User: The target is gamma-L-glutamyl-butirosin B gamma-glutamyl cyclotransferase from Planctomycetaceae.

Target sequence: MFMNKRLPLFVFGTLRRGEVNHHYLAGRYERMIPATLAEYAVVDELMIDRVPGEKVSGELYFLRTDIYDDTMRHCDDLEEIPPGEIKGEWYERREVVVDTAEGEVTAWAYVAPD

Starting nanobody sequence: AVQLQASGGGFVQPGGSLRLSCAASGFIEGDLSVNWFRQAPGKEREFVSEIFLKTGSTYYADSVKGRFTISRDNSKNTVYLQMNSLRAEDTATYYCAKFGARAGGSAAEVYWGQGTQVTVSS

Predicted starting complex, target first:
Amino acid sequence: MFMNKRLPLFVFGTLRRGEVNHHYLAGRYERMIPATLAEYAVVDELMIDRVPGEKVSGELYFLRTDIYDDTMRHCDDLEEIPPGEIKGEWYERREVVVDTAEGEVTAWAYVAPD
Amino acid sequence: AVQLQASGGGFVQPGGSLRLSCAASGFIEGDLSVNWFRQAPGKEREFVSEIFLKTGSTYYADSVKGRFTISRDNSKNTVYLQMNSLRAEDTATYYCAKFGARAGGSAAEVYWGQGTQVTVSS
């Protein structure tokens, strides 16, 4: 079921390569590039929120299109975002613009809710 | 601390079935999920399946979809992995792991059980 835009996913924490939850993405993306999210900072171990002047380094994943919705649903469950929603009790999946060596890219990120 | 006990491994012929159990001394309110992972000699540990404890949502590695089923028995604090149509490549030590309650964006603490051996051979 397609509820949202099929943007690439920016991750900064446990979903990154070599981290405990990377299996959510391993084998399920076409490419990954390093990326930076300006005007955000880590505010609670693995939560990021808007902080002027700060930046968060992470990874931008271009997910396999044939399984995009399944992969994102699994990540949304990890972040406790209900089906069909973009906000949960703890996190929001937000459209953000990240900087990469290839230029700016619009992406999904899991951030502190407004 | 939570104690996890994985059991139910054994020797089985290809095409056979086994049911693994992961019993916990207690799931605490807010625990996120229970996972099954497996590791064959000389290989990295790989994800097999996950069940989310609040919603009952289930997920599977592509290699086991349609053959394995993860489920939970709430009355016994037990998570099961039903493995059908077993193949030689399913041979591995299987581990259950609990991803604990989150606390305001903190990473869940991961609790590992002891492994149980599954051997699929003719």

Expert: The structures and binding effects discussed here are all computed, and only experiments could confirm them.

User: Numbering each chain sequentially, what does E50→T + Y59→T + R102→L in the binder do to affinity?

Expert: It sharply reduces predicted affinity, so the start remains the baseline. In the binder's CDR2, E50 hydrogen-bonds to target Y24 and H74, while Y59 lies against target R73, H74 and D77. In CDR3, R102 forms salt bridges with target E79 and E80. The variant cannot be placed reliably, and the loss cannot be assigned to any one substitution.

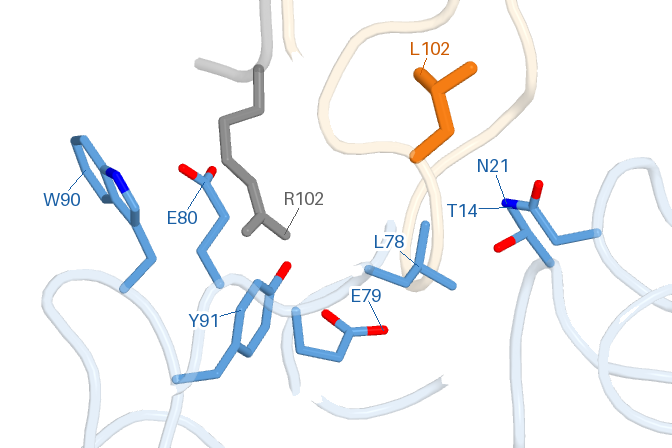
R102→L is overlaid on the earlier pose, with the old side chain gray, the new one orange and target residues, including E79, E80 and W90, blue. These views use one predicted model apiece and draw its polar contacts as dashes; the discussion ignores those that don't recur across predictions.

User: Would Y59→D be preferred over the baseline?

Expert: No, the baseline is predicted to bind far better. Besides packing on the target helix, the tyrosine hydrogen-bonds to target D77 and the backbone of R73. Aspartate holds no lasting contact, the binder shifts, and its E50 loses the bond to target H74. A short acid probably cannot fill the ring's space and may be repelled by target D77.

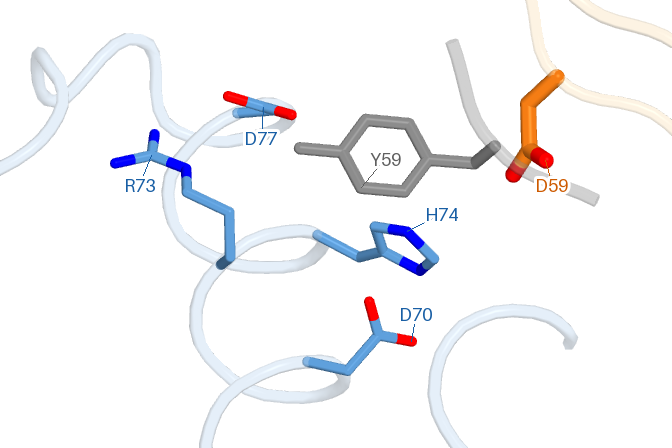
Y59→D is shown with target D70, R73, H74 and D77.

User: Is K54→L + Y59→F + A107→D favourable or unfavourable for binding?

Expert: Strongly unfavourable in the prediction, with no dependable pose. The substitutions remove the lysine that pairs with target E80, strip the hydroxyl from binder Y59, and put a charge where alanine touches the hydrophobic target L46. Each could hurt, but this candidate does not separate them.

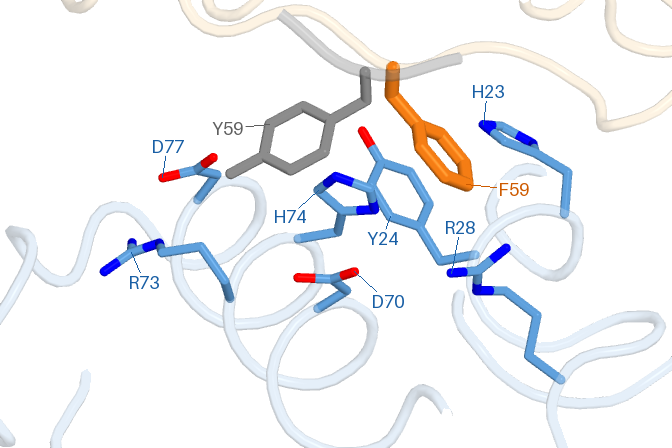
Y59→F appears among target residues including R73, H74 and D77.

User: What is the expected effect of A101→R?

Expert: It is expected to enhance binding, and it enters the baseline. The CDR3 alanine has no consistent partner, whereas arginine rests against target E80 and forms a salt bridge with it. Binder K54 gives up its own bridge to that glutamate, which suggests that arginine makes the better partner here.

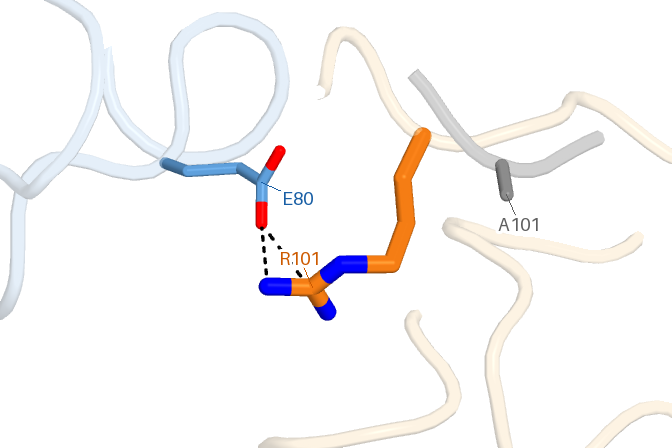
A101→R is shown beside target E80.

User: Rank G104→V against the baseline: which binds more strongly?

Expert: Neither; they look equivalent in the prediction, so glycine stays. Neither residue keeps a contact with the target, so the added hydrophobic bulk in CDR3 presumably goes unused.

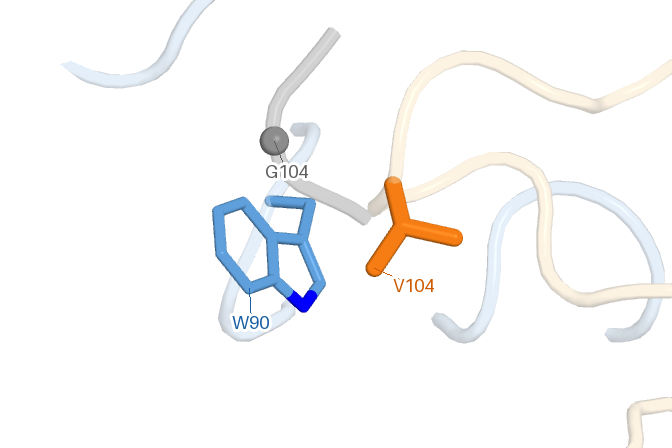
G104→V is drawn with target W90.

User: What does F52→M + T55→S + G104→P do to affinity?

Expert: It lowers predicted affinity and is set aside. Binder F52 fits against target Y24, H74, D77 and L78, but methionine reaches only D77, and binder Y59 loses its bond to the target R73 backbone. Binder position 55 grazes target D77 either way, while the proline gains contact with target W90. Losing the ring is a plausible cause, though it is not isolated here.

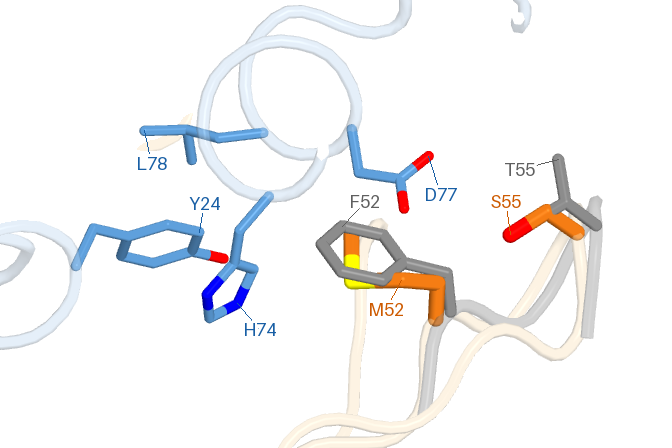
F52→M + T55→S is shown with target Y24, H74, D77 and L78.

User: Would R102→T be preferred for engaging the target?

Expert: No, neither version is predicted to bind better, and arginine stays. In this baseline it leans on target L46, a contact threonine lacks. Other changes may compensate: binder S106 meets that leucine, binder K54 regains its bridge to target E80, and the backbone of binder A107 hydrogen-bonds to target N21.

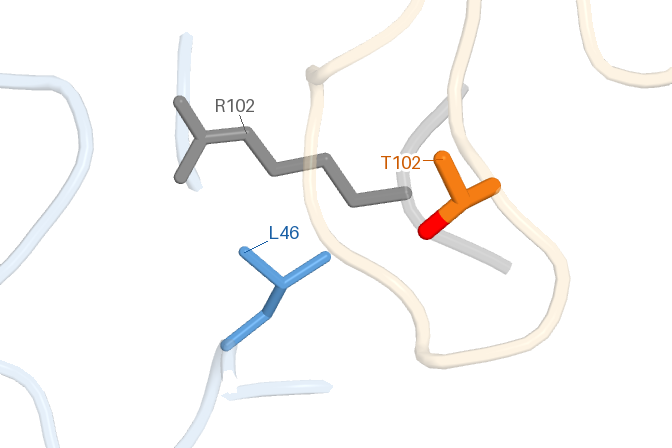
R102→T is shown with target L46, the old binder overlaid on the new pose.

User: State whether V110→Y is favourable or unfavourable.

Expert: Favourable, as modelled, and it is carried forward with R101. The CDR3 valine only brushes target V20, while tyrosine lies against target V20 and N21 and hydrogen-bonds to the latter. Its longer reach and polar tip seem to suit this partly hydrophobic, partly polar loop. The pose also shifts, pairing binder K65 with target D70 and bringing binder F99 against target L78, so some benefit may be indirect.

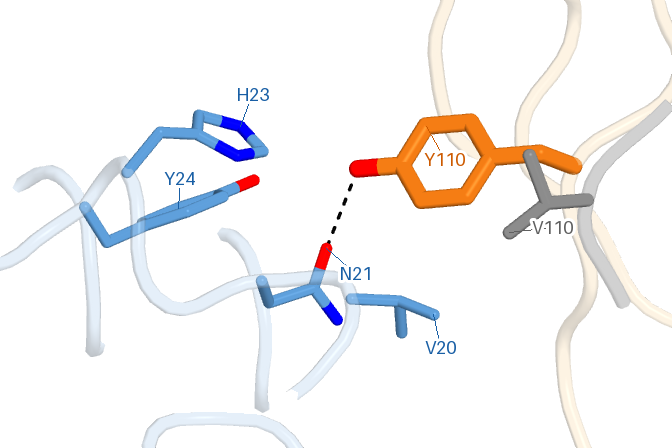
V110→Y appears with target V20, N21, H23 and Y24.

User: In short, what effect should I expect from K54→R?

Expert: Essentially none on predicted binding, so lysine stays. In this baseline it only skims target E80, and arginine finds no regular partner. Exchanging one positive side chain for another probably matters little at so marginal a contact.

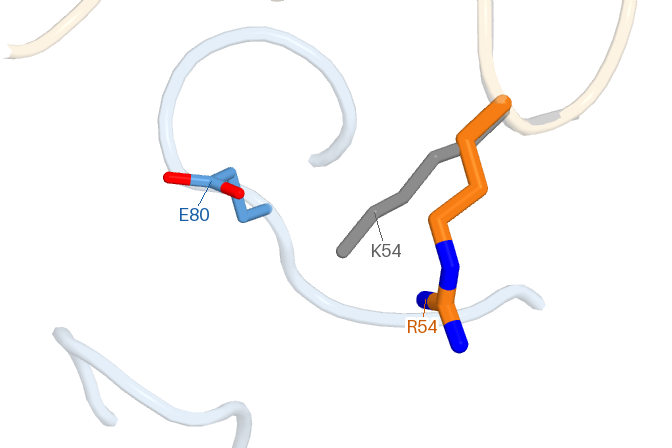
K54→R is drawn with target E80.

User: Which binds more strongly, E50→I or the baseline?

Expert: The baseline, by a wide predicted margin. Isoleucine's side chain cannot reproduce glutamate's hydrogen bonds to target Y24 and H74, and no trustworthy pose emerges. This suggests that those bonds help anchor the binder.

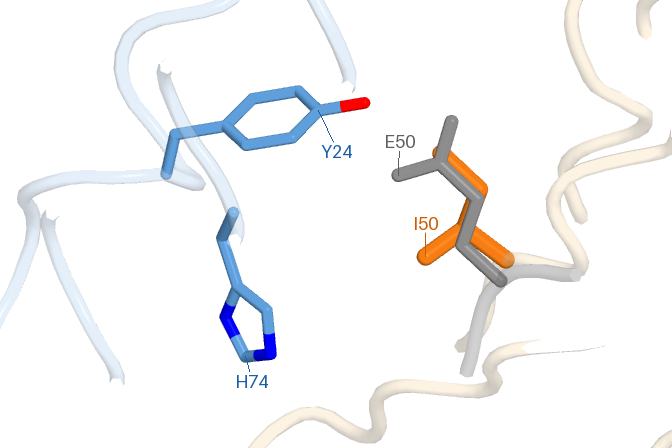
E50→I is shown with target Y24 and H74.

User: How does L32→P + F52→W + Y59→D affect affinity?

Expert: Computed affinity falls steeply, and the binder's placement becomes uncertain. In the baseline, L32 in CDR1 touches target E80, while binder F52 and Y59 cover the helix around target H74 and D77. Y59→D is already very damaging alone in the starting design and might suffice here. What proline and tryptophan contribute is unresolved.

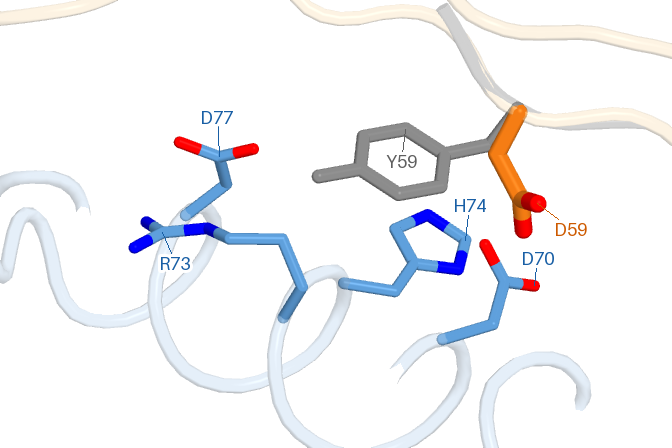
Y59→D is overlaid on the earlier pose beside target D70, R73, H74 and D77.

User: Would Y110→L be preferred over the baseline?

Expert: No, the baseline is predicted to bind better. Leucine still touches target V20 but loses both the packing and the hydrogen bond with target N21. The bridge from binder K65 to target D70 also disappears. Hydrophobic contact alone seems unable to replace what tyrosine offers.

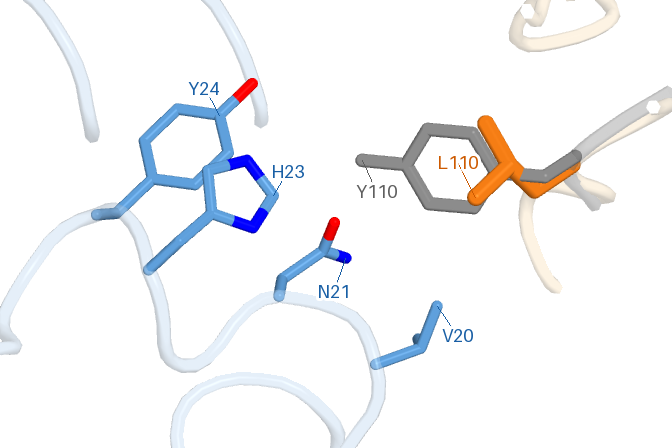
Y110→L is shown with target V20, N21, H23 and Y24.

User: Is L32→N favourable or unfavourable?

Expert: Neither; it is modelled as neutral, and leucine stays. Asparagine keeps the contact with target E80 and adds hydrogen bonds to the backbone of target D77 and L78, while binder K54 bridges to E80 again. However, binder F47 loses target H74, and binder Y59 loses its hold on target R73. The gains and losses may cancel.

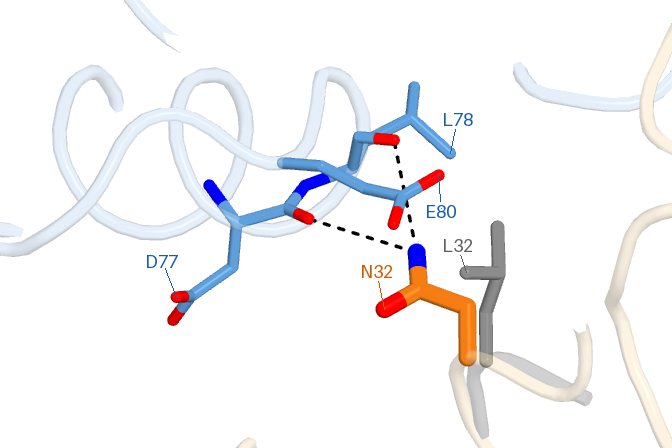
L32→N appears with target D77, L78 and E80.

User: What is the expected effect of S57→G + F99→L + R101→P?

Expert: It is expected to enhance binding, and all three enter the baseline. Their own contacts do not explain why. Binder position 57 in CDR2 still only grazes target D77. In CDR3, leucine merely brushes target Y24 and L78 where phenylalanine rested against L78, and proline gives up the salt bridge to target E80.

The gains lie elsewhere: binder F52 meets target Y24, binder T55 hydrogen-bonds to target D77, and binder R102 bonds to the target L78 backbone. The loops may settle in a way that positions these neighbours better, but no single substitution can be credited.

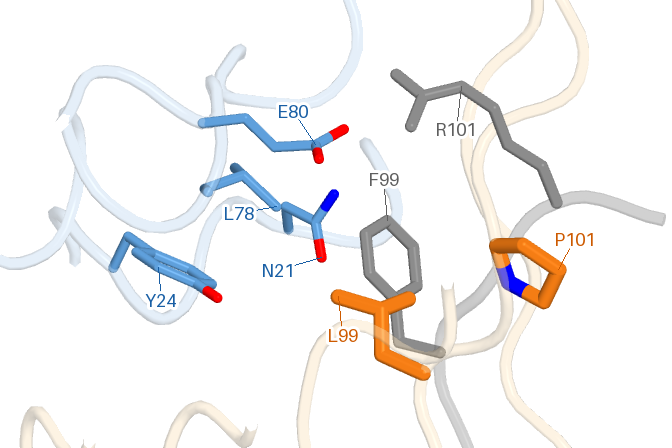
F99→L + R101→P is shown with target N21, Y24, L78 and E80.

User: How does F52→L rank against this baseline?

Expert: The baseline is predicted to bind more strongly. Leucine retains target D77 but loses Y24, H74 and L78. Binder F47, T55 and Y59 also lose interactions with the same helix. As with methionine, a nonaromatic side chain seems unable to span the surface that the flat ring covers.

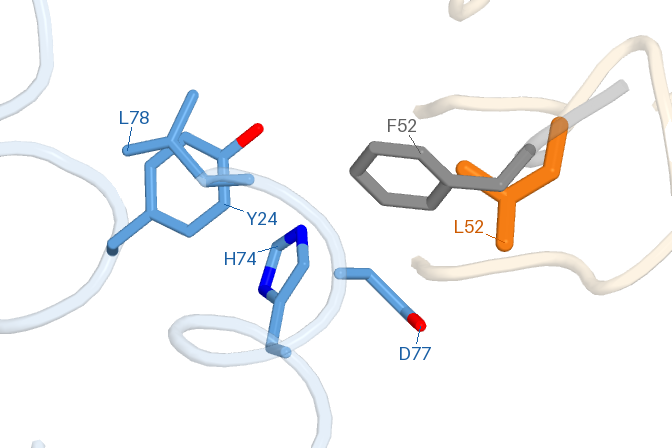
F52→L is drawn with target Y24, H74, D77 and L78.

User: What does E50→K do to affinity?

Expert: It greatly reduces predicted affinity and leaves no reliable pose. Lysine reverses the charge and cannot accept hydrogen bonds as glutamate can. Together with the isoleucine result, this suggests that target Y24 and H74 favor an acceptor of the right reach.

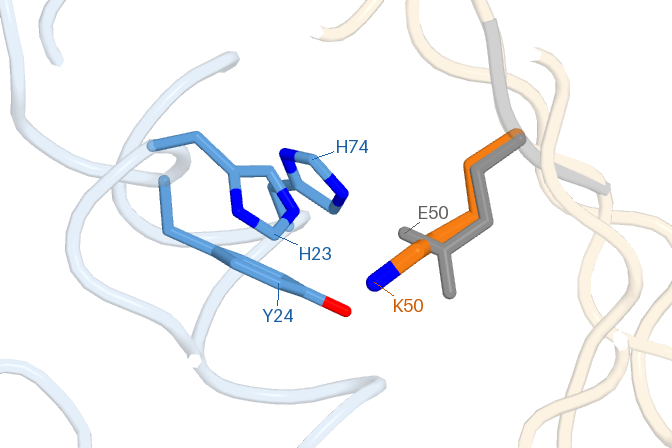
E50→K is overlaid on the earlier pose beside target H23, Y24 and H74.

User: Which design is best overall?

Expert: It is the one carrying S57→G + F99→L + A101→P + V110→Y relative to the start. It is predicted to bind far better than the start, with a confidently modelled interface.

Its sequence is: AVQLQASGGGFVQPGGSLRLSCAASGFIEGDLSVNWFRQAPGKEREFVSEIFLKTGGTYYADSVKGRFTISRDNSKNTVYLQMNSLRAEDTATYYCAKLGPRAGGSAAEYYWGQGTQVTVSS

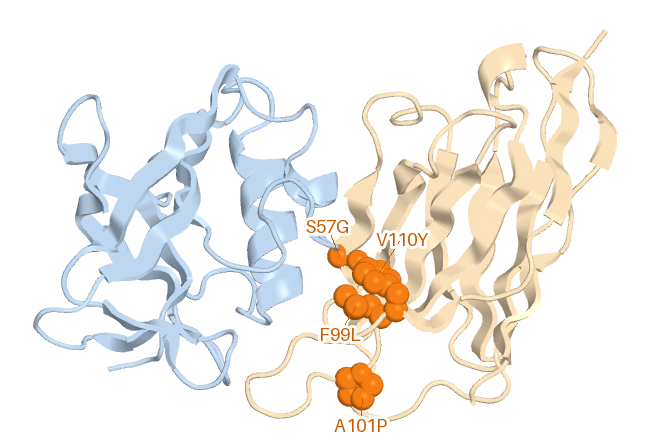
The whole complex shows the target in pale blue and the binder in pale orange, with side chains that differ from the start as orange spheres.

User: What does this target want from a binder?

Expert: The predictions favor a CDR2 core of glutamate at 50 to hydrogen-bond with target Y24 and H74, phenylalanine at 52 to cover those residues along with D77 and L78, and tyrosine at 59 to pack and hydrogen-bond around target R73 and D77. In CDR3, they favor tyrosine at 110 over valine or leucine, probably because it engages target N21 as well as V20. Binder G57, L99 and P101 are favored as a set.

Around that core, framework F37 and F47 rest on target H23, and complementary charges pair binder D62 with target R28 and R64, binder K65 with target D70, and binder R102 with target E79 and E80. A contact is not necessarily a requirement, though: the single substitutions at binder 32, 54, 102 and 104 change little in their respective baselines.

The changes to avoid, on these predictions, are a hydrophobic or positive residue at binder 50, a short acid at 59, and an aliphatic replacement for the ring at 52 or 110.